Binder edits at the strand edge of a 3-hydroxyacyl-ACP dehydratase

The target was a 3-hydroxyacyl-ACP dehydratase from Actinomycetes, possibly a single domain of the enzyme. Its binding site comprised a largely hydrophobic stretch of strand, a neighbouring helix and the surrounding loops. The binder was a 69-residue minibinder. All structures and binding outcomes described here were predicted in silico, and none was measured.

Target sequence: MSQTVPDPGHLLPYGYPALHVDRVTGYEAGRLTAVKAVSSHELDAMAGGSSRPAHLPASLLIESFLQACGILLKHEAQGDQETLVVFAAAREMTVQDLPCAGELVVHTVECLDRDGDVAEFTGSSATSDGRPLMSVTRVTALQKPAESLGQ

Starting binder sequence: MDPFKTKKINMDIIYDDENDDIRASVTVNDDPVPVTILKDGNFYYIYFEYDGEPYWLRVFYFSDDDDDQ

Modelled complex:
């Protein structure tokens, strides 16, 4: 039915520059694709006046991937605005390569299981021309009521 | 410098809401690595190093001072 592509800025509690997913490019039940462009400007900003990194750091690649999982989870939780997605486990998260400035990272994430507030995902990231970057056998995420975390 | 070497990461994060605490364990390429939990505002970061490269993974944890998203 609806192939509405969710807006990452609406679903995650991040704004730029904390948001590391530029656009959702595909959605179907339990599966989502999303992209992140790696720009020279963001690498320059990380340098803080010293040499620009040659690649996006692994931490930001991983964060971008996890944000894609969170987008899928929040979208399918029917927009409950009072919950947060927090990550609780990763299994066999393999980082093989890092993207450079000018490359577009494509994340593909799939929800394997959802039981109450717990969800599990699998997925991978590659450059748009198919160079593998990372994959994960399983990520476990929890949905927590935002009010319960703020007590 | 050396070409990027593949890293296989396994991670568990324990949220202890009763004691307002977060703990984590991480292995990289089957080696346990020391983990530091850093707090900055409403965020916790899981920090560790492997083979000279730092990793920081941001985890949300809201306080009741500010209930924004």
């Amino acid at each position: 039915m609806s192939q509405t592509v969710p807006d990452p800025g609406h679903l995650l509690p991040y704004g730029y520059p904390a948001l590391h997913v530029d656009r959702v490019t595909g959605y179907e039940a339990g599966r989502l694709t999303a992209v992140k462009a790696v720009s020279s400007h963001e690498l320059d900003a990380m340098a803080g006046g010293s040499s620009r990194p040659a690649h996006l750091p692994a931490s930001l690649l991983i964060e971008s991937f996890l944000q894609a999982c969170g987008i899928l989870l929040k979208h399918e939780a029917q927009g409950d605005q009072e919950t947060l997605v927090v990550f609780a486990a990763a299994r066999e998260m393999t980082v093989q390569d890092l993207p450079c400035a000018g490359e577009l990272v494509v994340h593909t994430v799939e929800c394997l299981d959802r039981d109450g507030d717990v969800a599990e995902f699998t997925g991978s990231s590659a450059t748009s021309d198919g160079r593998p970057l990372m994959s994960v056998t399983r990520v476990t995420a929890l949905q927590k009521p935002a009010e319960s975390l703020g007590q | 410098m050396d070409p990027f070497k593949t890293k296989k990461i396994n991670m568990d994060i324990i949220y202890d809401d009763e004691n307002d605490d977060i703990r984590a364990s991480v292995t990289v390429n089957d080696d346990p690595v020391p983990v530091t939990i850093l707090k900055d505002g409403n965020f916790y970061y899981i920090y560790f190093e492997y083979d000279g490269e730092p990793y920081w993974l941001r985890v949300f944890y809201f306080s009741d001072d500010d209930d924004d998203q």

The binder's first strand initially paired with the target's backbone between Ala88 and Val95, while its fifth strand lay against the helix bearing target Ala58, Ser59, Ile62 and Glu63. Each candidate was compared with the parent, meaning the best design at that point. Edited positions always belong to the binder.

The first candidate carried p.Phe48Trp/p.Arg58Thr. Phe48 had no stable contact with the target, whereas Arg58 formed a salt bridge with target Glu63 and a hydrogen bond to the backbone of target Ala18. Predicted binding was essentially unchanged, and the parent stayed. Trp48 also remained out of contact. In a shifted pose, Thr58 hydrogen-bonded to Glu63 through both backbone and side chain, which may have compensated for the lost charge pair.

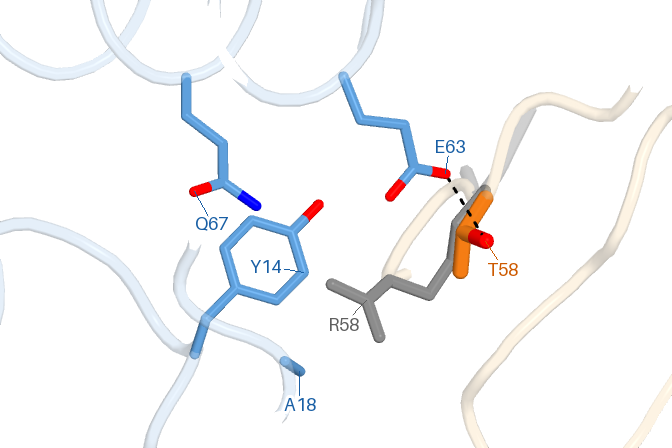
The p.Arg58Thr edit beside target Tyr14, Ala18, Glu63 and Gln67, with the old side chain in gray, the new in orange and target residues in blue. In every panel, a dashed line is a polar contact in that particular model; the text counts only contacts that most of the models share.

In p.Ile13Val/p.Arg58Lys, the same arginine was replaced along with Ile13, which rested on target Ala88 and paired with its backbone. This candidate performed on a par with the parent in silico and was not kept. Although the pose moved, Val13 preserved both interactions and Lys58 retained the Glu63 salt bridge. The missing contact with target Ala18 therefore seemed dispensable.

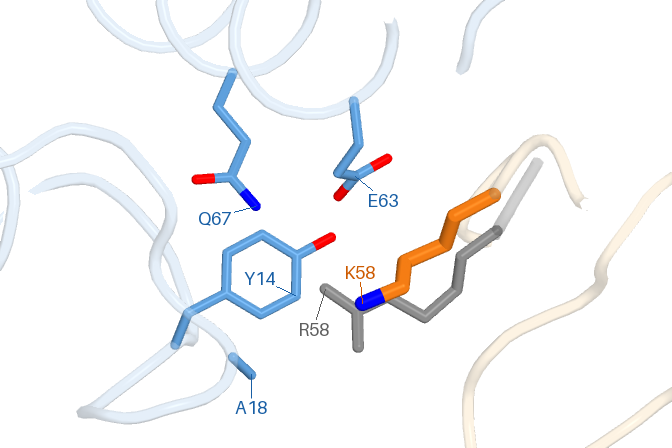
The p.Arg58Lys edit near target Ala18 and Glu63.

The edits p.Phe4Thr/p.Trp56Ser removed two aromatic rings. Phe4 had lain across target Val95, Gln96, Asp97 and Leu98, and the backbone of Trp56 had hydrogen-bonded to target Ser59. The candidate was predicted to bind worse and was discarded. The binder shifted, Thr4 found no lasting contact, and Ser56 only grazed Ser59. Threonine was probably too small to cover the ring's patch, though either edit could have been responsible.

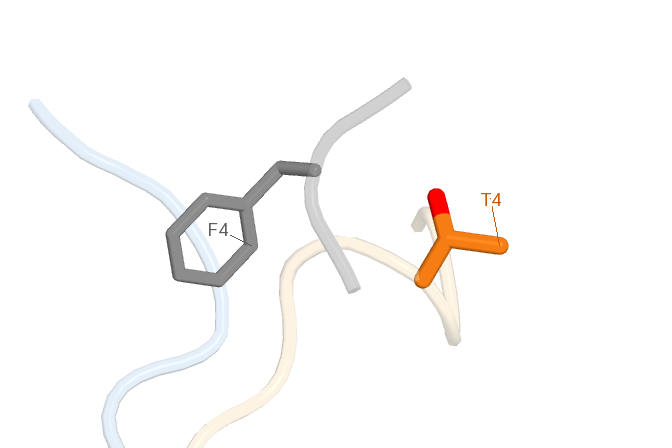
The p.Phe4Thr edit, with the old binder laid onto the new pose and no target residue close enough to be drawn.

Next came p.Phe60Ala/p.Asp64Pro, in which Phe60 had only brushed target Val86 and Asp64 had no regular partner. Predicted binding held level, leaving the parent in place. Ala60 settled against Val86, Pro64 stayed clear of the target, and binder Val59 gained backbone pairing with target Phe87. The smaller residue may have let the strands approach, although binder Arg58 lost its bond to target Ala18.

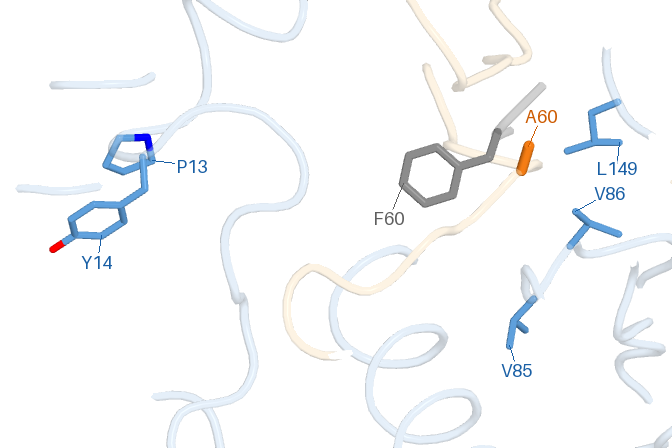
The p.Phe60Ala edit among target Pro13, Tyr14, Val85 and Val86.

With p.Ile9Thr/p.Leu57Asp, two hydrophobic residues became polar. Ile9 had paired with the backbone of target Met93, and Leu57 had rested against target Ile62. The result was expected to be a much weaker binder and was rejected. Thr9 still paired with Met93, but Asp57 lost the Ile62 contact and sat near the like charge of target Glu63. The pose shifted, and binder Lys7 lost its pairing with target Val95. Repulsion and the loss of nonpolar surface were both plausible causes.

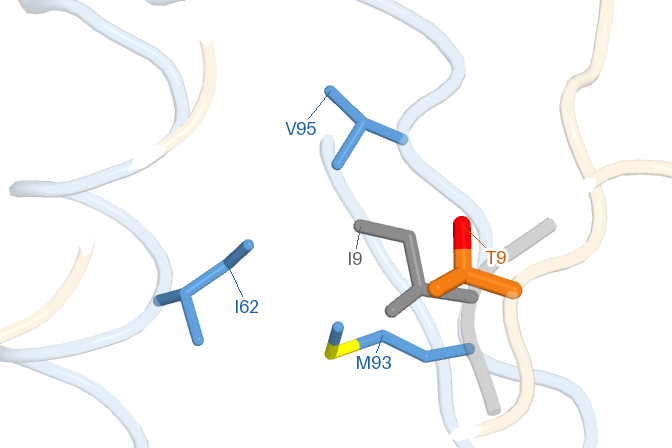
The p.Ile9Thr edit near target Ile62, Met93 and Val95.

The pair p.Phe4Tyr/p.Tyr55Phe added a hydroxyl to the ring covering target Val95 to Leu98 and removed one from the ring on target Ala58. This candidate outperformed the parent in silico and replaced it. Both rings kept their partners, so the contacts did not explain the gain. A hydroxyl might have suited the partly polar loop better than the small nonpolar alanine, but neither edit was tested alone.

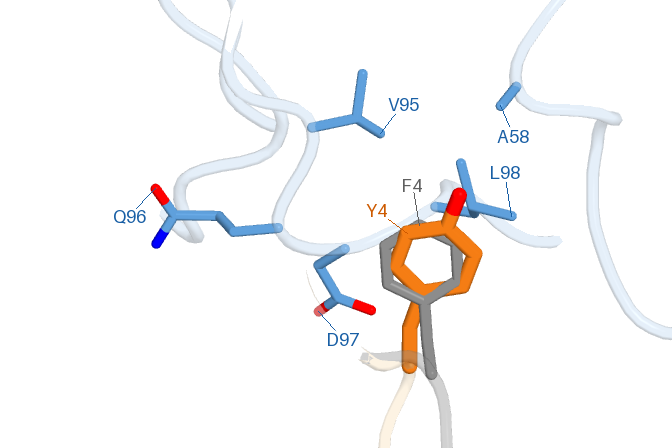
The p.Phe4Tyr edit beside target Val95, Gln96, Asp97 and Leu98.

On this new parent, p.Ile13Pro/p.Phe55Tyr altered the residue paired with target Ala88 and restored the hydroxyl to the ring on target Ala58. Binding was predicted to be worse, and both edits were dropped. Tyr55 stayed on Ala58, but Pro13 lost the backbone pairing and lay against target Ala89 in a shifted pose. Binder Tyr15 also left target Val86 and Phe87. Proline lacks an amide hydrogen and probably disrupted the strand, although the reversion may have contributed.

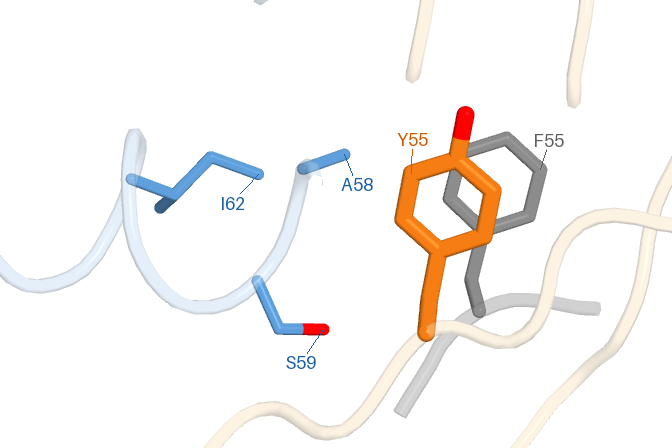
The p.Phe55Tyr edit near target Ala58, Ser59 and Ile62.

Candidate p.Asp17Trp/p.Phe43Glu replaced an aspartate salt-bridged to target Lys144 and a ring resting on target Tyr14. It was expected to bind about as well as the parent, which was retained. Trp17 spread over target Leu84, Val86, Lys144 and Leu149, while Glu43 had no persistent contact and binder Tyr15 lost target Val86 and Phe87. The new packing may simply have balanced these losses.

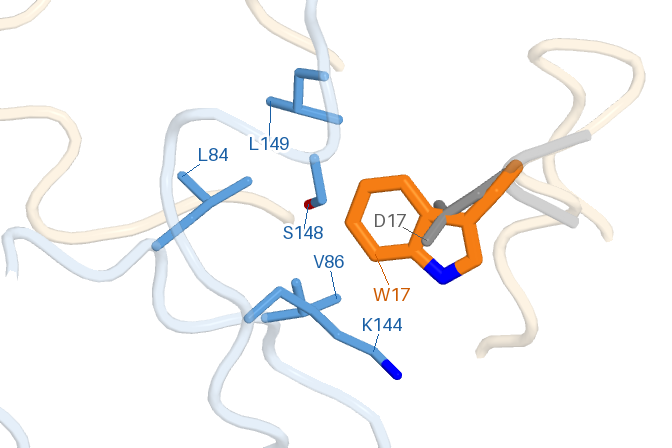
The p.Asp17Trp edit among target Leu84, Val86, Lys144 and Leu149.

Before the edits p.Lys8Thr/p.Tyr61Glu, Lys8 formed a salt bridge with target Glu92 and Tyr61 leaned on target Leu149. No appreciable difference emerged in silico, and the parent stood. Thr8 still touched Glu92 and added a hydrogen bond to target Thr94, perhaps making up for the salt bridge. Glu61 only skimmed target Leu84, Val85 and Val86, a nonpolar stretch with little to offer a carboxylate.

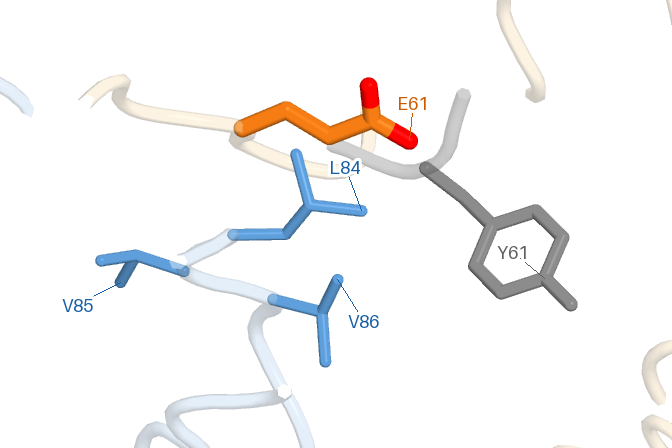
The p.Tyr61Glu edit near target Leu84, Val85 and Val86, with the old binder laid onto the new pose.

The combination p.Lys8Thr/p.Phe60Ala again removed the charge facing target Glu92, together with a ring in marginal contact with target Tyr14, Val85 and Val86. Predicted binding matched that of the parent, and the edits were set aside. Thr8 once more bonded to target Thr94, and Ala60 fitted against Val86. Neither the lysine's charge nor the ring's bulk appeared essential.

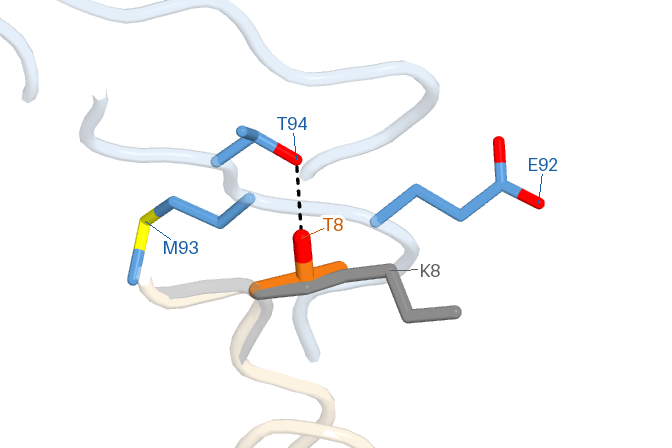
The p.Lys8Thr edit beside target Glu92, Met93 and Thr94.

Two charges were removed in p.Lys7Met/p.Asp17Tyr. Lys7 had paired with the backbone of target Val95, and Asp17 with the charge of target Lys144. The candidate underperformed in silico and went no further. Met7 kept the pairing and added side-chain contact with Val95, while Tyr17 lay against target Lys144 and Leu149. The lost salt bridge was an incomplete explanation, since the Trp17 candidate had also lacked it, and the contacts left the decline unexplained.

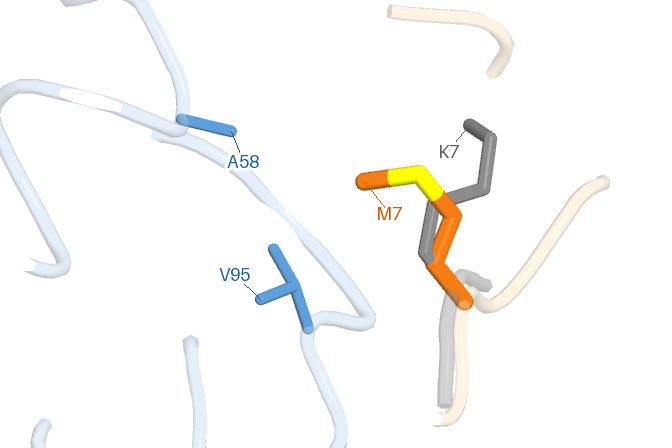
The p.Lys7Met edit near target Ala58 and Val95.

In p.Ile9Val/p.Phe60Pro, the residues replaced were the backbone partner of target Met93 and the ring loosely adjoining target Tyr14, Val85 and Val86. This design was predicted to bind far worse and was rejected. Val9 kept its pairing and Pro60 contacted target Leu84 and Val86, but the pose changed and binder Tyr4 and Thr6 lost target Gln96. As alanine had been tolerated at position 60, proline's backbone constraint was a likelier cause than its size. A cost from shortening Ile9 remained possible.

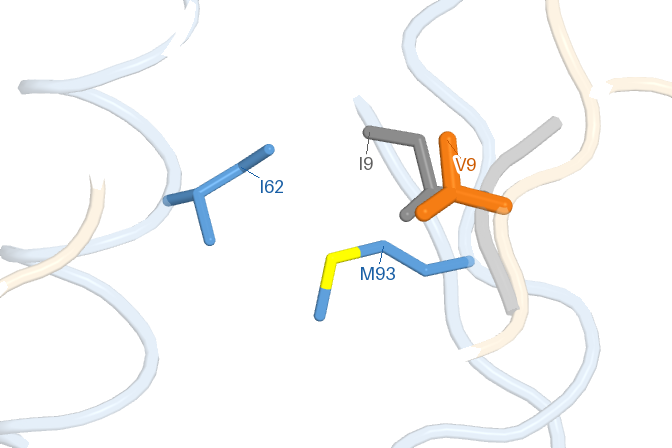
The p.Ile9Val edit near target Ile62 and Met93.

The edits p.Lys7Glu/p.Pro54Ile reversed the charge of the residue paired with target Val95 and replaced a proline at the fringe of target Ser59. A much weaker binder was expected from this candidate, so the parent remained. Ile54 was equally peripheral, but Glu7 lost the backbone pairing and only brushed target Met93, Thr94 and Val95. An acid may have been unwelcome along a stretch that included target Glu92 and Asp97, although losing the proline could also have altered the binder's strand.

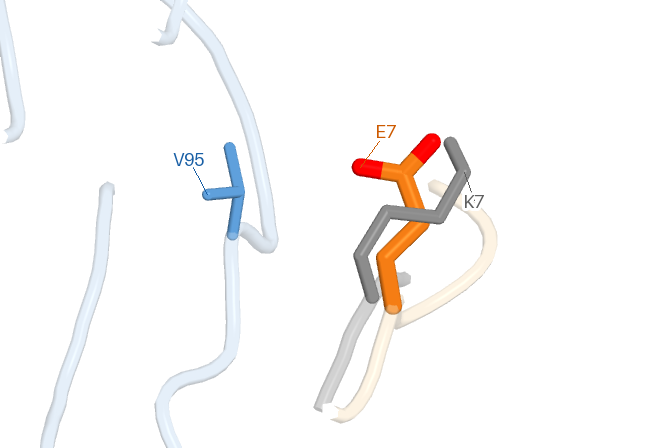
The p.Lys7Glu edit beside target Val95.

Candidate p.Tyr4Leu/p.Asp65Asn changed the ring spanning target Val95 to Leu98 and an aspartate that scarcely reached target Gly150. It underperformed the parent in silico and was not adopted. In a shifted pose, Leu4 touched only target Asp97 and Leu98, and Asn65 made no dependable contact. As with threonine earlier, the reduced coverage suggested that this patch suited a broad aromatic face.

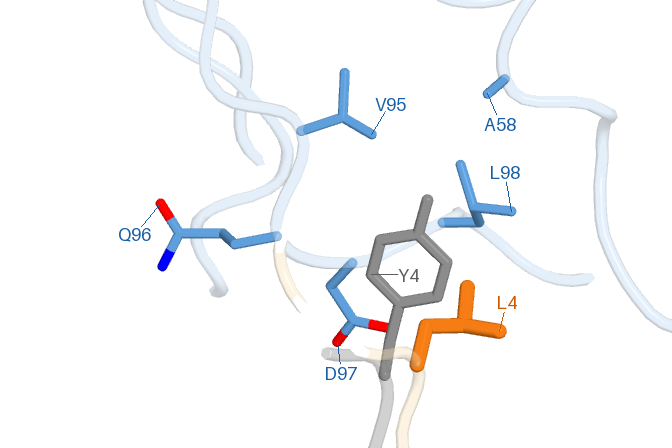
The p.Tyr4Leu edit beside target Val95, Gln96, Asp97 and Leu98.

Both edits in p.Phe55Val/p.Leu57Pro faced the target helix, where Phe55 contacted Ala58 and Leu57 contacted Ser59 and Ile62. The prediction was for worse binding, and the parent was kept. Val55 hardly reached the helix, while Pro57 lay against target Ile62 and Glu63. As the pose moved, binder Trp56 lost its hydrogen bond to Ser59 and binder Arg58 its salt bridge to Glu63. Reduced bulk and a distorted strand probably loosened the fit.

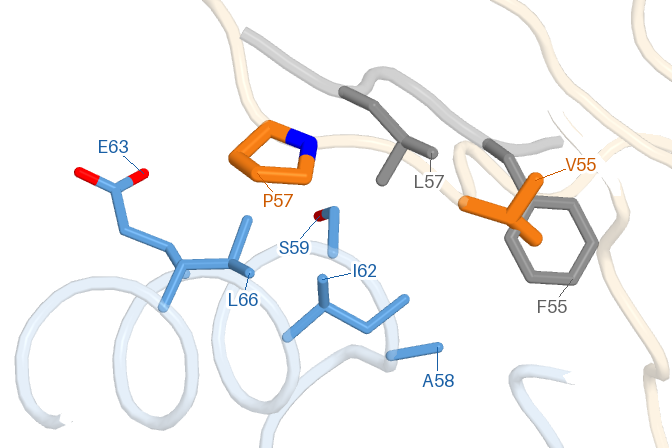
The p.Leu57Pro and p.Phe55Val edits along target Ala58, Ser59, Ile62, Glu63 and Leu66.

With p.Phe43Ile/p.Phe60Leu, aliphatic residues replaced a ring lying on target Tyr14 and another just short of firm contact with target Tyr14, Val85 and Val86. The candidate was indistinguishable from the parent in silico and was not carried forward. Ile43 lost contact, but Leu60 reached target Pro13 and Tyr14, possibly taking over the same role.

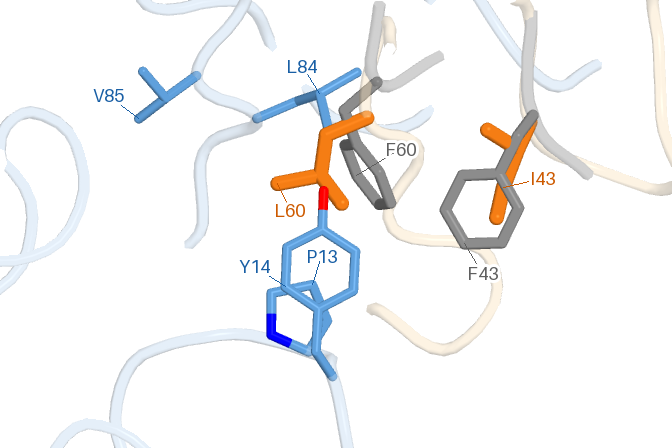
The p.Phe60Leu and p.Phe43Ile edits near target Pro13, Tyr14, Leu84 and Val85.

The pair p.Arg58Thr/p.Phe60Ala replaced the arginine salt-bridged to target Glu63 and the ring loosely adjoining target Tyr14, Val85 and Val86. It was predicted to bind better and became the parent. Thr58 hydrogen-bonded to Glu63 through backbone and side chain, and Ala60 sat against Val86. The pose shifted, bringing binder Ile9, Ile13 and Tyr15 against target Met93, Val86 and Leu84, respectively, while Tyr15 left target Phe87. Each edit had previously appeared only in neutral candidates, so shortening both side chains may have allowed closer seating than shortening either.

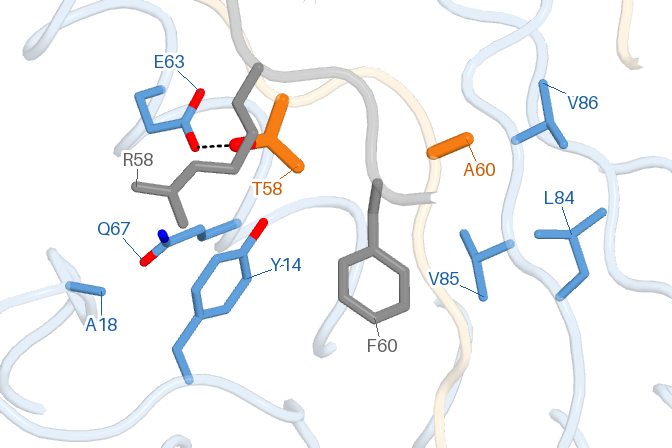
The p.Arg58Thr and p.Phe60Ala edits near target Tyr14, Glu63, Gln67, Val85 and Val86.

This design was the best overall and carried p.Phe4Tyr/p.Tyr55Phe/p.Arg58Thr/p.Phe60Ala. It was predicted to bind far better than the starting design, with a confidently modelled interface.

Final binder sequence: MDPYKTKKINMDIIYDDENDDIRASVTVNDDPVPVTILKDGNFYYIYFEYDGEPFWLTVAYFSDDDDDQ

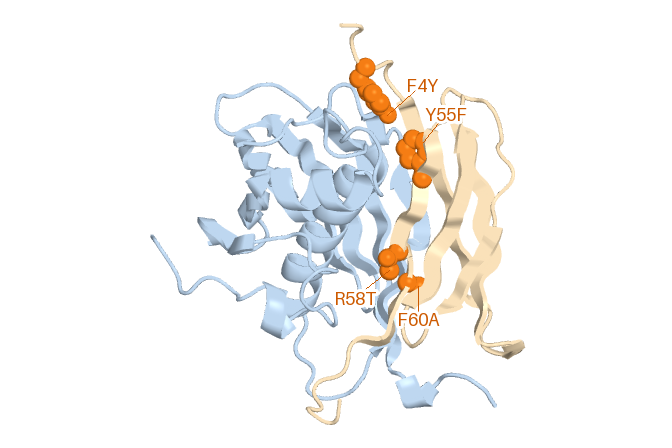
The whole final complex, with the target in pale blue, the binder in pale orange and side chains that differ from the start as orange spheres.

Taken together, the predictions favored a binder that paired extensively with the target's exposed backbone. In the best design, binder Lys7, Ile9, Met11 and Ile13 paired with target Val95, Met93, Ala90 and Ala88, and binder Val59, Tyr61 and Ser63 with target Phe87, Val85 and Thr83. The preferred side chains were an aromatic ring at binder position 4 over target Val95 to Leu98, and large hydrophobes at binder positions 55 and 57 against target Ala58 and Ile62. A short hydrogen-bonding residue at binder position 58, facing target Glu63, was favored in combination with a small one at position 60, facing target Val86. Binder positions 8 and 43 appeared more permissive.

The models disfavored candidates that placed proline at binder strand positions 13, 57 or 60, introduced acids at 7 or 57, removed the ring at 4 or 55, or replaced Lys7 or Ile9. Because every edit was made alongside another, these preferences remained inferences from paired predictions.